# Nanobody variants against the PH domain-containing protein DDB_G0287875

The target is the PH domain-containing protein DDB_G0287875 from *Dictyostelium discoideum*.

Target sequence: SKGKSGWLLRKRPGRYDKLYSVSKADKYLRLYENEDTDNDPLYELSLENSIIELKQDLHLQLTLGNSERYIFTHESESEIVSWAQELQATMN

Starting nanobody, numbered sequentially: AVQLQASGGGFVQPGGSLRLSCAASGFTFYSYEMGWFRQAPGKEREFVSAIDSSGREIEYADSVKGRFTISRDNSKNTVYLQMNSLRAEDTATYYCARFDYKDDAFDIWGQGTQVTVSS

Here is the predicted structure of the unmutated complex.
């Protein structure tokens, strides 16, 4: 099926928070504390009118329509590239 | 020009309250995590509190937890610090600051506002 799920690291001051991330065709990126997605997500980020930028340092910057900004990365270069492609495809 | 302007400090007796404000201009305030720091004379600047761009992730230093509340109003480009149950050791200049993920550091600082807690 279309969509993607997996762990992402969200950049915070002095640390990264590990969040289980789920993208589906409804154009939301949901961020969970763990893989139990039956629980409410910590964040429900609307991808409508958002901008996805994969920076040269392999940080994925998501700027939402309301101007909120989230910075993600991953230990695997191929995985963060895959996430950038998935999120861009979801918004198209 | 990127600017942060802190205000709301003053003189207060122990047990009193103050509300600090930090008005931001020259950048997309909604996109940045913001923090409050303080510095007493002769001491190093210390972390007080931080709030992420969404307002949902909040951190407090142990010494202020339960007494201080950070908040933000993205429509007014302002971050706040509600300080309750103030103590003499809270006396300091309070600074607001913006977080820069690339340097993993707070990069833009306000001029500060003085809080003095004394009987």
């Amino acid at each position: 099926s279309k969509g993607k799920s997996g762990w992402l690291l969200r950049k915070r001051p002095g640390r990264y928070d590990k969040l289980y991330s789920v993208s589906k065709a409804d154009k939301y990126l949901r961020l969970y504390e763990n893989e139990d997605t039956d629980n409410d997500p910590l964040y429900e980020l609307s991808l409508e009118n958002s901008i996805i930028e994969l920076k040269q340092d392999l940080h994925l910057q998501l700027t939402l329509g309301n101007s909120e900004r989230y910075i993600f990365t991953h230990e695997s270069e191929s995985e963060i590239v895959s996430w950038a492609q998935e999120l861009q495809a979801t918004m198209n | 020009a990127v600017q942060l302007q802190a205000s709301g400090g003053g003189f207060v007796q122990p047990g009193g309250s103050l509300r600090l404000s930090c008005a931001a201009s020259g950048f997309t305030f909604y996109s940045y995590e913001m923090g409050w720091f303080r510095q007493a004379p002769g001491k190093e600047r210390e972390f007080v509190s931080a709030i992420d761009s969404s307002g949902r992730e909040i951190e407090y230093a142990d010494s202020v937890k339960g007494r201080f509340t950070i908040s933000r109003d993205n429509s007014k480009n302002t971050v706040y610090l509600q300080m309750n149950s103030l103590r003499a050791e809270d006396t300091a200049t309070y600074y607001c600051a913006r977080f820069d993920y690339k340097d993993d550091a707070f990069d833009i600082w306000g001029q500060g506002t003085q809080v003095t807690v004394s009987s």

All structures and binding effects are computed rather than measured, with variants compared by a model's score for the interface.

## p.Arg56Met

The p.Arg56Met variant is predicted to bind worse than the starting design, which remains the parent. In the binder's CDR2, Arg56 hydrogen-bonds to the backbone of target Leu42 and lies against target Tyr43. Methionine cannot donate that bond, but the variant has no reliably modelled pose, so the cause is uncertain.

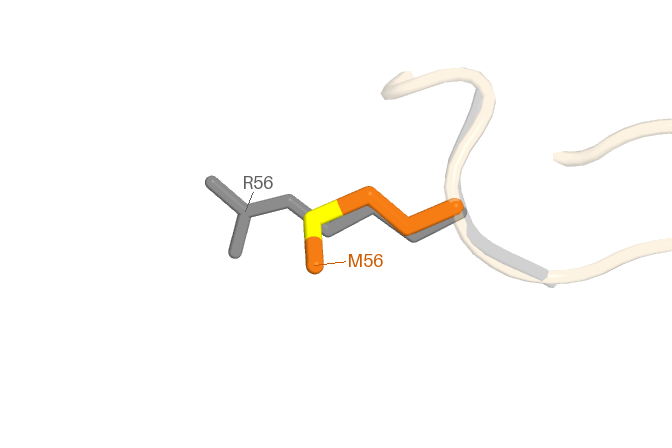
Close-up of p.Arg56Met with the old binder laid onto the new pose: old side chains are gray, new ones orange and target residues blue, though none is near enough to appear here. Throughout, dashed lines are the polar contacts of just the one model drawn; some don't hold up in repeat predictions, and the text doesn't count them.

## p.Glu57Asp

With p.Glu57Asp, the design is far superior by the score and becomes the parent. Glu57, in CDR2, forms a salt bridge with target Arg12 and a hydrogen bond with target Tyr43. Aspartate gives up the Tyr43 bond but rests against Arg12 and pairs with both Arg12 and Arg15 of the target. A side chain one methylene shorter seems to fit this basic patch better, despite the like charge of target Asp17 nearby.

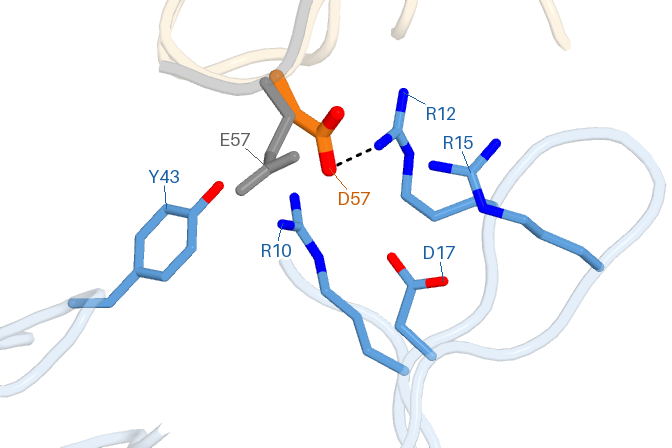
The p.Glu57Asp substitution with target Arg10, Arg12, Arg15, Asp17 and Tyr43.

## p.Glu59Tyr

Predicted binding is essentially unchanged by p.Glu59Tyr, so CDR2 keeps Glu59. The glutamate forms a salt bridge with target Arg15, which tyrosine only grazes. Binder Asp57 also loses its bridge to Arg15 and CDR1 loses some packing, while binder Tyr101 gains contacts with target Gln61 and Arg69. These shifts may offset one another.

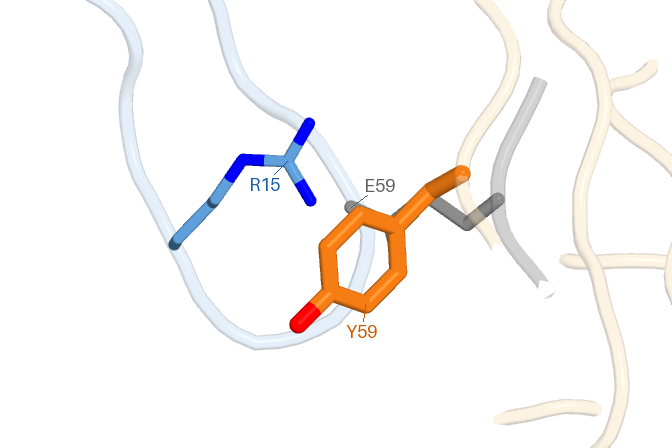
The p.Glu59Tyr substitution beside target Arg15.

## p.Tyr101Phe

The CDR3 substitution p.Tyr101Phe is inferior by the score and is dropped. Tyr101 sits against target His59 and Ile71, whereas phenylalanine keeps Ile71 and exchanges His59 for Gln61. Elsewhere, binder Ser31 loses a backbone hydrogen bond to target Arg69, and binder Asp57 its bridge to target Arg15. Without the hydroxyl, the smaller side chain may sit differently on the target's strands and disturb the other loops.

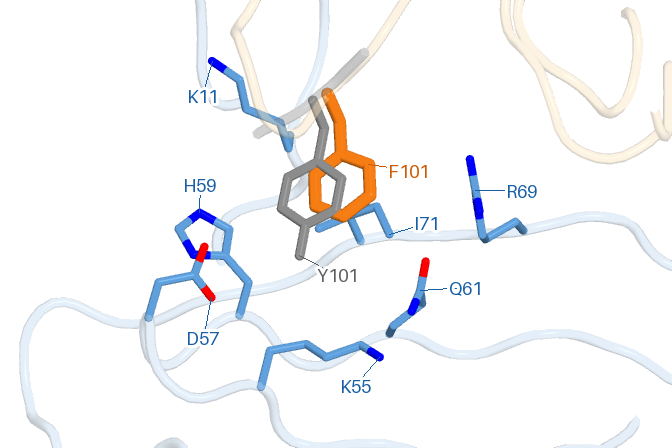
The p.Tyr101Phe substitution among target residues including His59, Gln61, Arg69 and Ile71.

## p.Asp57Tyr

A binder carrying p.Asp57Tyr is predicted to bind far worse, and Asp57 stays. The aspartate pairs with target Arg12 and Arg15, but with tyrosine the binder cannot be placed with confidence. A bulky ring probably does not fit among these arginines, though there are no dependable new contacts to confirm this.

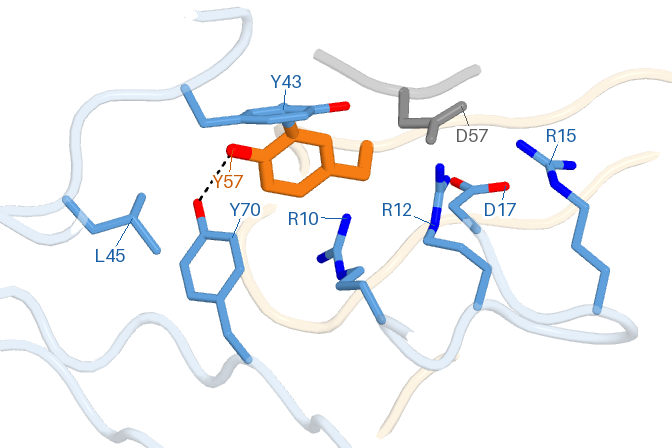
The p.Asp57Tyr substitution with target residues including Arg10, Arg12, Arg15 and Tyr43.

## p.Tyr101Trp

By the score, p.Tyr101Trp is superior to the parent, and it is carried forward. Tryptophan preserves the tyrosine's packing against target His59 and Ile71 and also reaches target Lys55. Binder Ser31 gains a backbone-to-backbone hydrogen bond with target Ser67. Together with the phenylalanine result, this suggests that these strands favor an aromatic side chain that covers more of their surface.

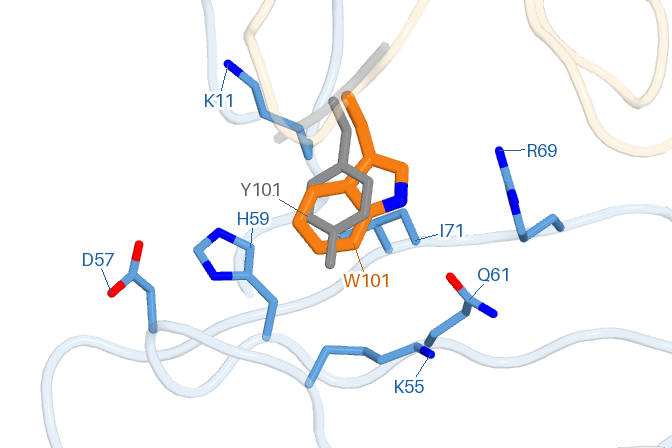
The p.Tyr101Trp substitution among target residues including Lys55, His59, Gln61 and Ile71.

## p.Ala50Ile

The p.Ala50Ile variant is about level with the parent by the score and is not kept. Ala50, in CDR2, has no persistent contact with the target, while isoleucine reaches target Pro13. Binder Glu33 gains packing against target Arg12, but binder Phe106 comes off Pro13, and the Lys55 contact and Ser67 bond that arrived with Trp101 disappear. The extra bulk appears merely to trade some contacts for others.

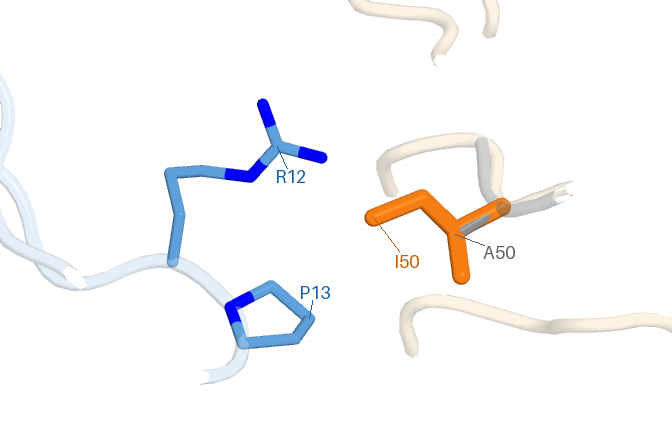
The p.Ala50Ile substitution next to target Arg12 and Pro13.

## p.Asp104Ser

Predicted binding is worse with p.Asp104Ser, so the parent stands. Asp104, in CDR3, lies against target Lys11, forms a salt bridge with it and hydrogen-bonds to the backbone of target Gly14. Serine instead touches and hydrogen-bonds to target Tyr16, with the binder in a different pose. The carboxylate may therefore help fix the binder's orientation.

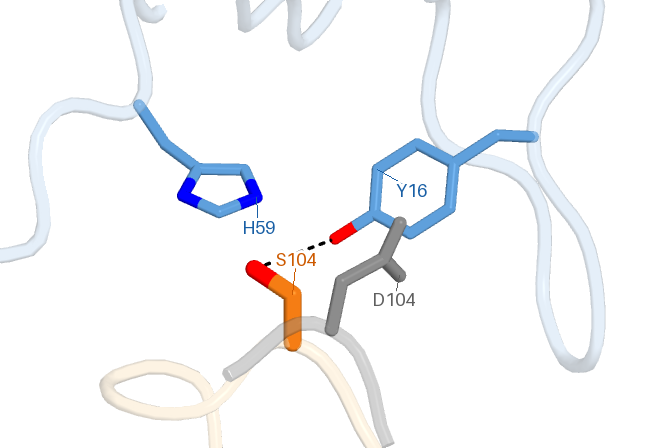
The p.Asp104Ser substitution with target Tyr16 and His59, the old binder laid onto the new pose.

## p.Tyr30Ser

In CDR1, p.Tyr30Ser gives a variant predicted to bind better, which becomes the parent. Tyr30 leans on target Asn66 and Ser67, and serine keeps only the Ser67 contact. The contacts do not explain the gain, although a compact polar residue may be easier to accommodate beside this target loop.

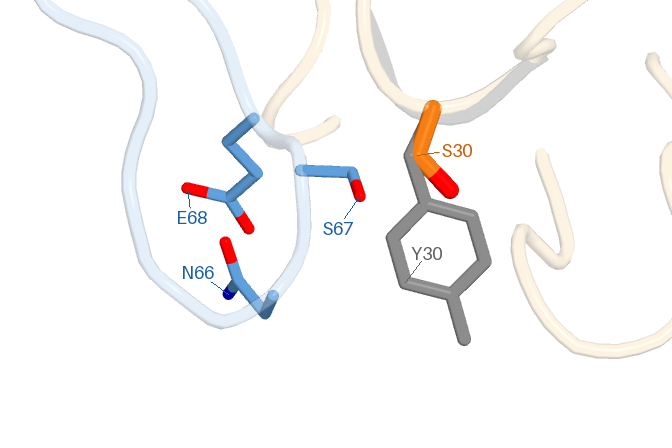
The p.Tyr30Ser substitution beside target Asn66, Ser67 and Glu68.

## p.Ser30Asn

The score hardly distinguishes p.Ser30Asn from the parent, and Ser30 is retained. Asparagine touches target Ser67 as serine does and adds a hydrogen bond to the backbone of target Asn66. That bond brings no evident benefit, perhaps because it only replaces bonds to water. Either small polar residue seems acceptable here.

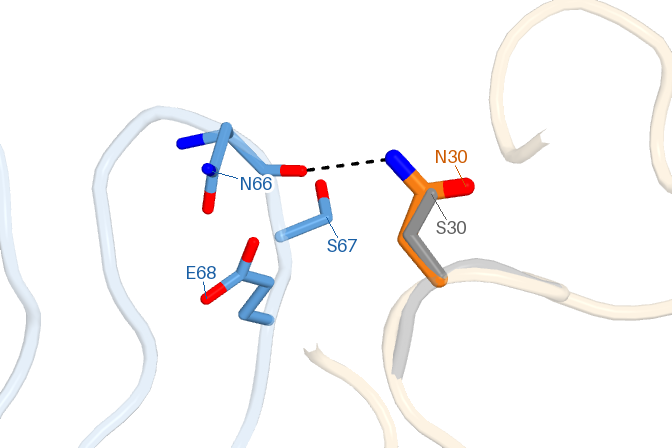
The p.Ser30Asn substitution with target Asn66, Ser67 and Glu68.

## p.Arg56Phe

The p.Arg56Phe variant is predicted to bind about as well as the parent, which keeps Arg56. In this parent the arginine simply rests on target Tyr43, without its earlier bond to Leu42, and phenylalanine makes only glancing contact with that ring. A positive charge thus appears dispensable here. Methionine fared worse in a different parent, so the contrast could reflect either the side chain or the background.

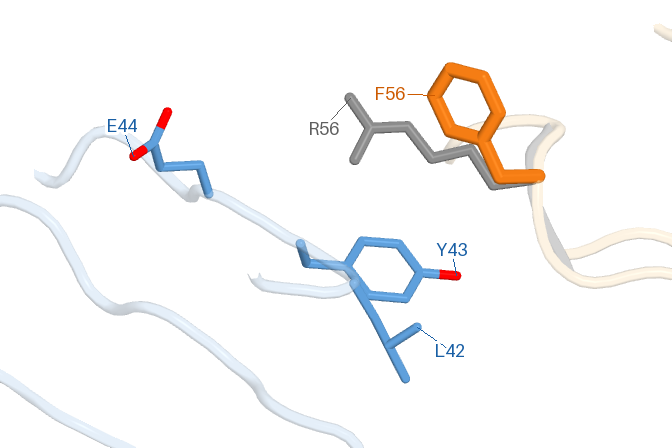
The p.Arg56Phe substitution near target Leu42, Tyr43 and Glu44.

## p.Asp57Ser

Little changes in the score with p.Asp57Ser, and the substitution is not adopted. Binder Asp57 now forms salt bridges with target Arg10, Arg12 and Arg15, whereas serine makes just a hydrogen bond to Arg12. Relief from the like charge of target Asp17 may compensate, as may new packing between binder Trp101 and the target's own Asp57. Since glutamate and tyrosine both fare far worse than aspartate, small size seems to matter more here than charge.

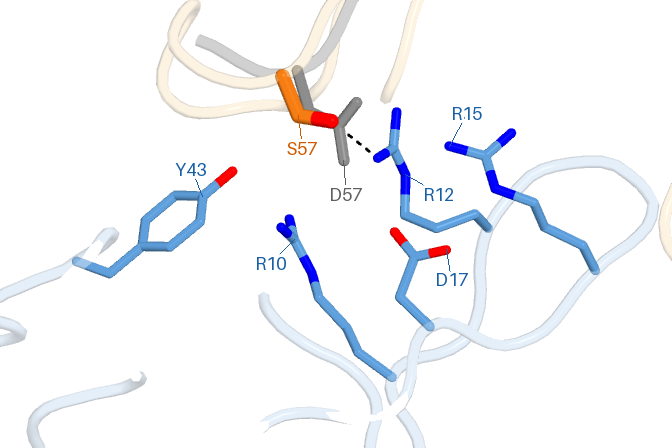
The p.Asp57Ser substitution with target Arg10, Arg12, Arg15, Asp17 and Tyr43.

## p.Glu33Tyr

Neither superior nor inferior by the score, p.Glu33Tyr leaves the parent in place. Glu33, in CDR1, forms a salt bridge with target Arg12 and touches Pro13, while tyrosine lies across target Arg10, Arg12 and Pro13. Binder Glu59 picks up a bridge to Arg12, and binder Asp57 loses its Arg10 bridge and its packing against Arg12. Aromatic packing and a neighboring acid can apparently stand in for the lost ion pairs.

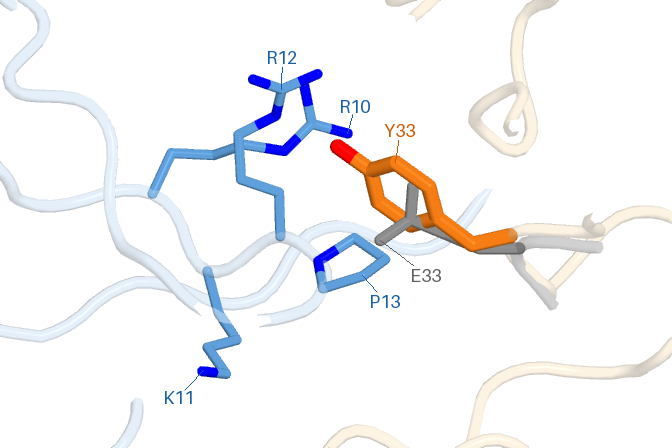
The p.Glu33Tyr substitution with target Arg10, Lys11, Arg12 and Pro13.

## p.Ser31Met

For p.Ser31Met, predicted binding is about the same, so CDR1 keeps Ser31. The serine hydrogen-bonds to the backbone of target Ser67 through both its side chain and its backbone, and touches target Arg69. Methionine packs against both residues and makes a backbone hydrogen bond to Arg69. Binder Trp101 gains contact with target Asp57, while binder Ser53 comes off target Glu68 and binder Asp57 loses its bridge to target Arg10. Added packing plausibly balances the lost polar contacts.

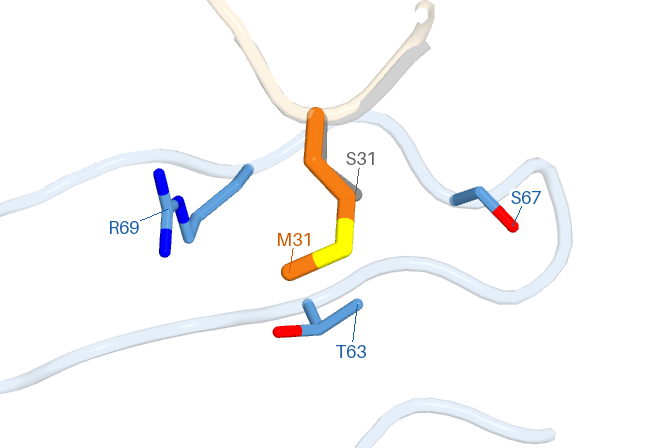
The p.Ser31Met substitution near target Thr63, Ser67 and Arg69.

## p.Tyr30Ser/p.Glu57Asp/p.Tyr101Trp

The best design of the series carries p.Tyr30Ser/p.Glu57Asp/p.Tyr101Trp. It is predicted to bind far better than the starting nanobody, and its interface is modelled with confidence.

Final sequence: AVQLQASGGGFVQPGGSLRLSCAASGFTFSSYEMGWFRQAPGKEREFVSAIDSSGRDIEYADSVKGRFTISRDNSKNTVYLQMNSLRAEDTATYYCARFDWKDDAFDIWGQGTQVTVSS

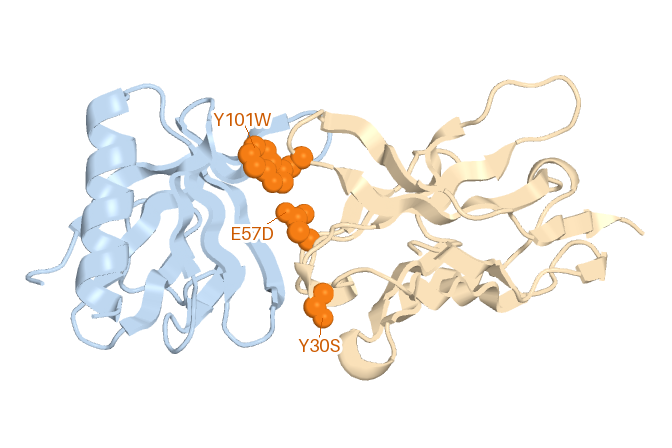
The final complex, with the target pale blue, the binder pale orange and the side chains that differ from the start as orange spheres.

The predictions favor a binder that meets the target's basic stretch from Arg10 to Arg15 with acidic side chains. Binder Glu33, Asp52, Asp57 and Glu59 share the arginines, and the charge at 33, 57 or 59 can be given up singly. Binder Asp104, which holds target Lys11 and Gly14, looks harder to replace. Position 57 does best with a short polar residue, aspartate or serine.

On the target's strands, the predictions favor a large aromatic at binder position 101, with tryptophan covering target Lys55, His59 and Ile71 and hydrogen-bonding to Gln61. A small polar residue suits binder position 30, beside target Ser67. Binder Phe99 and Phe106 cover target Pro13 and binder Ser53 bonds to the backbone of target Arg69, though these, like Asp52, are not varied here. The binder choices to avoid are a long or bulky residue at 57, phenylalanine at 101, serine at 104, tyrosine at 30 and, at least in the starting background, methionine at 56.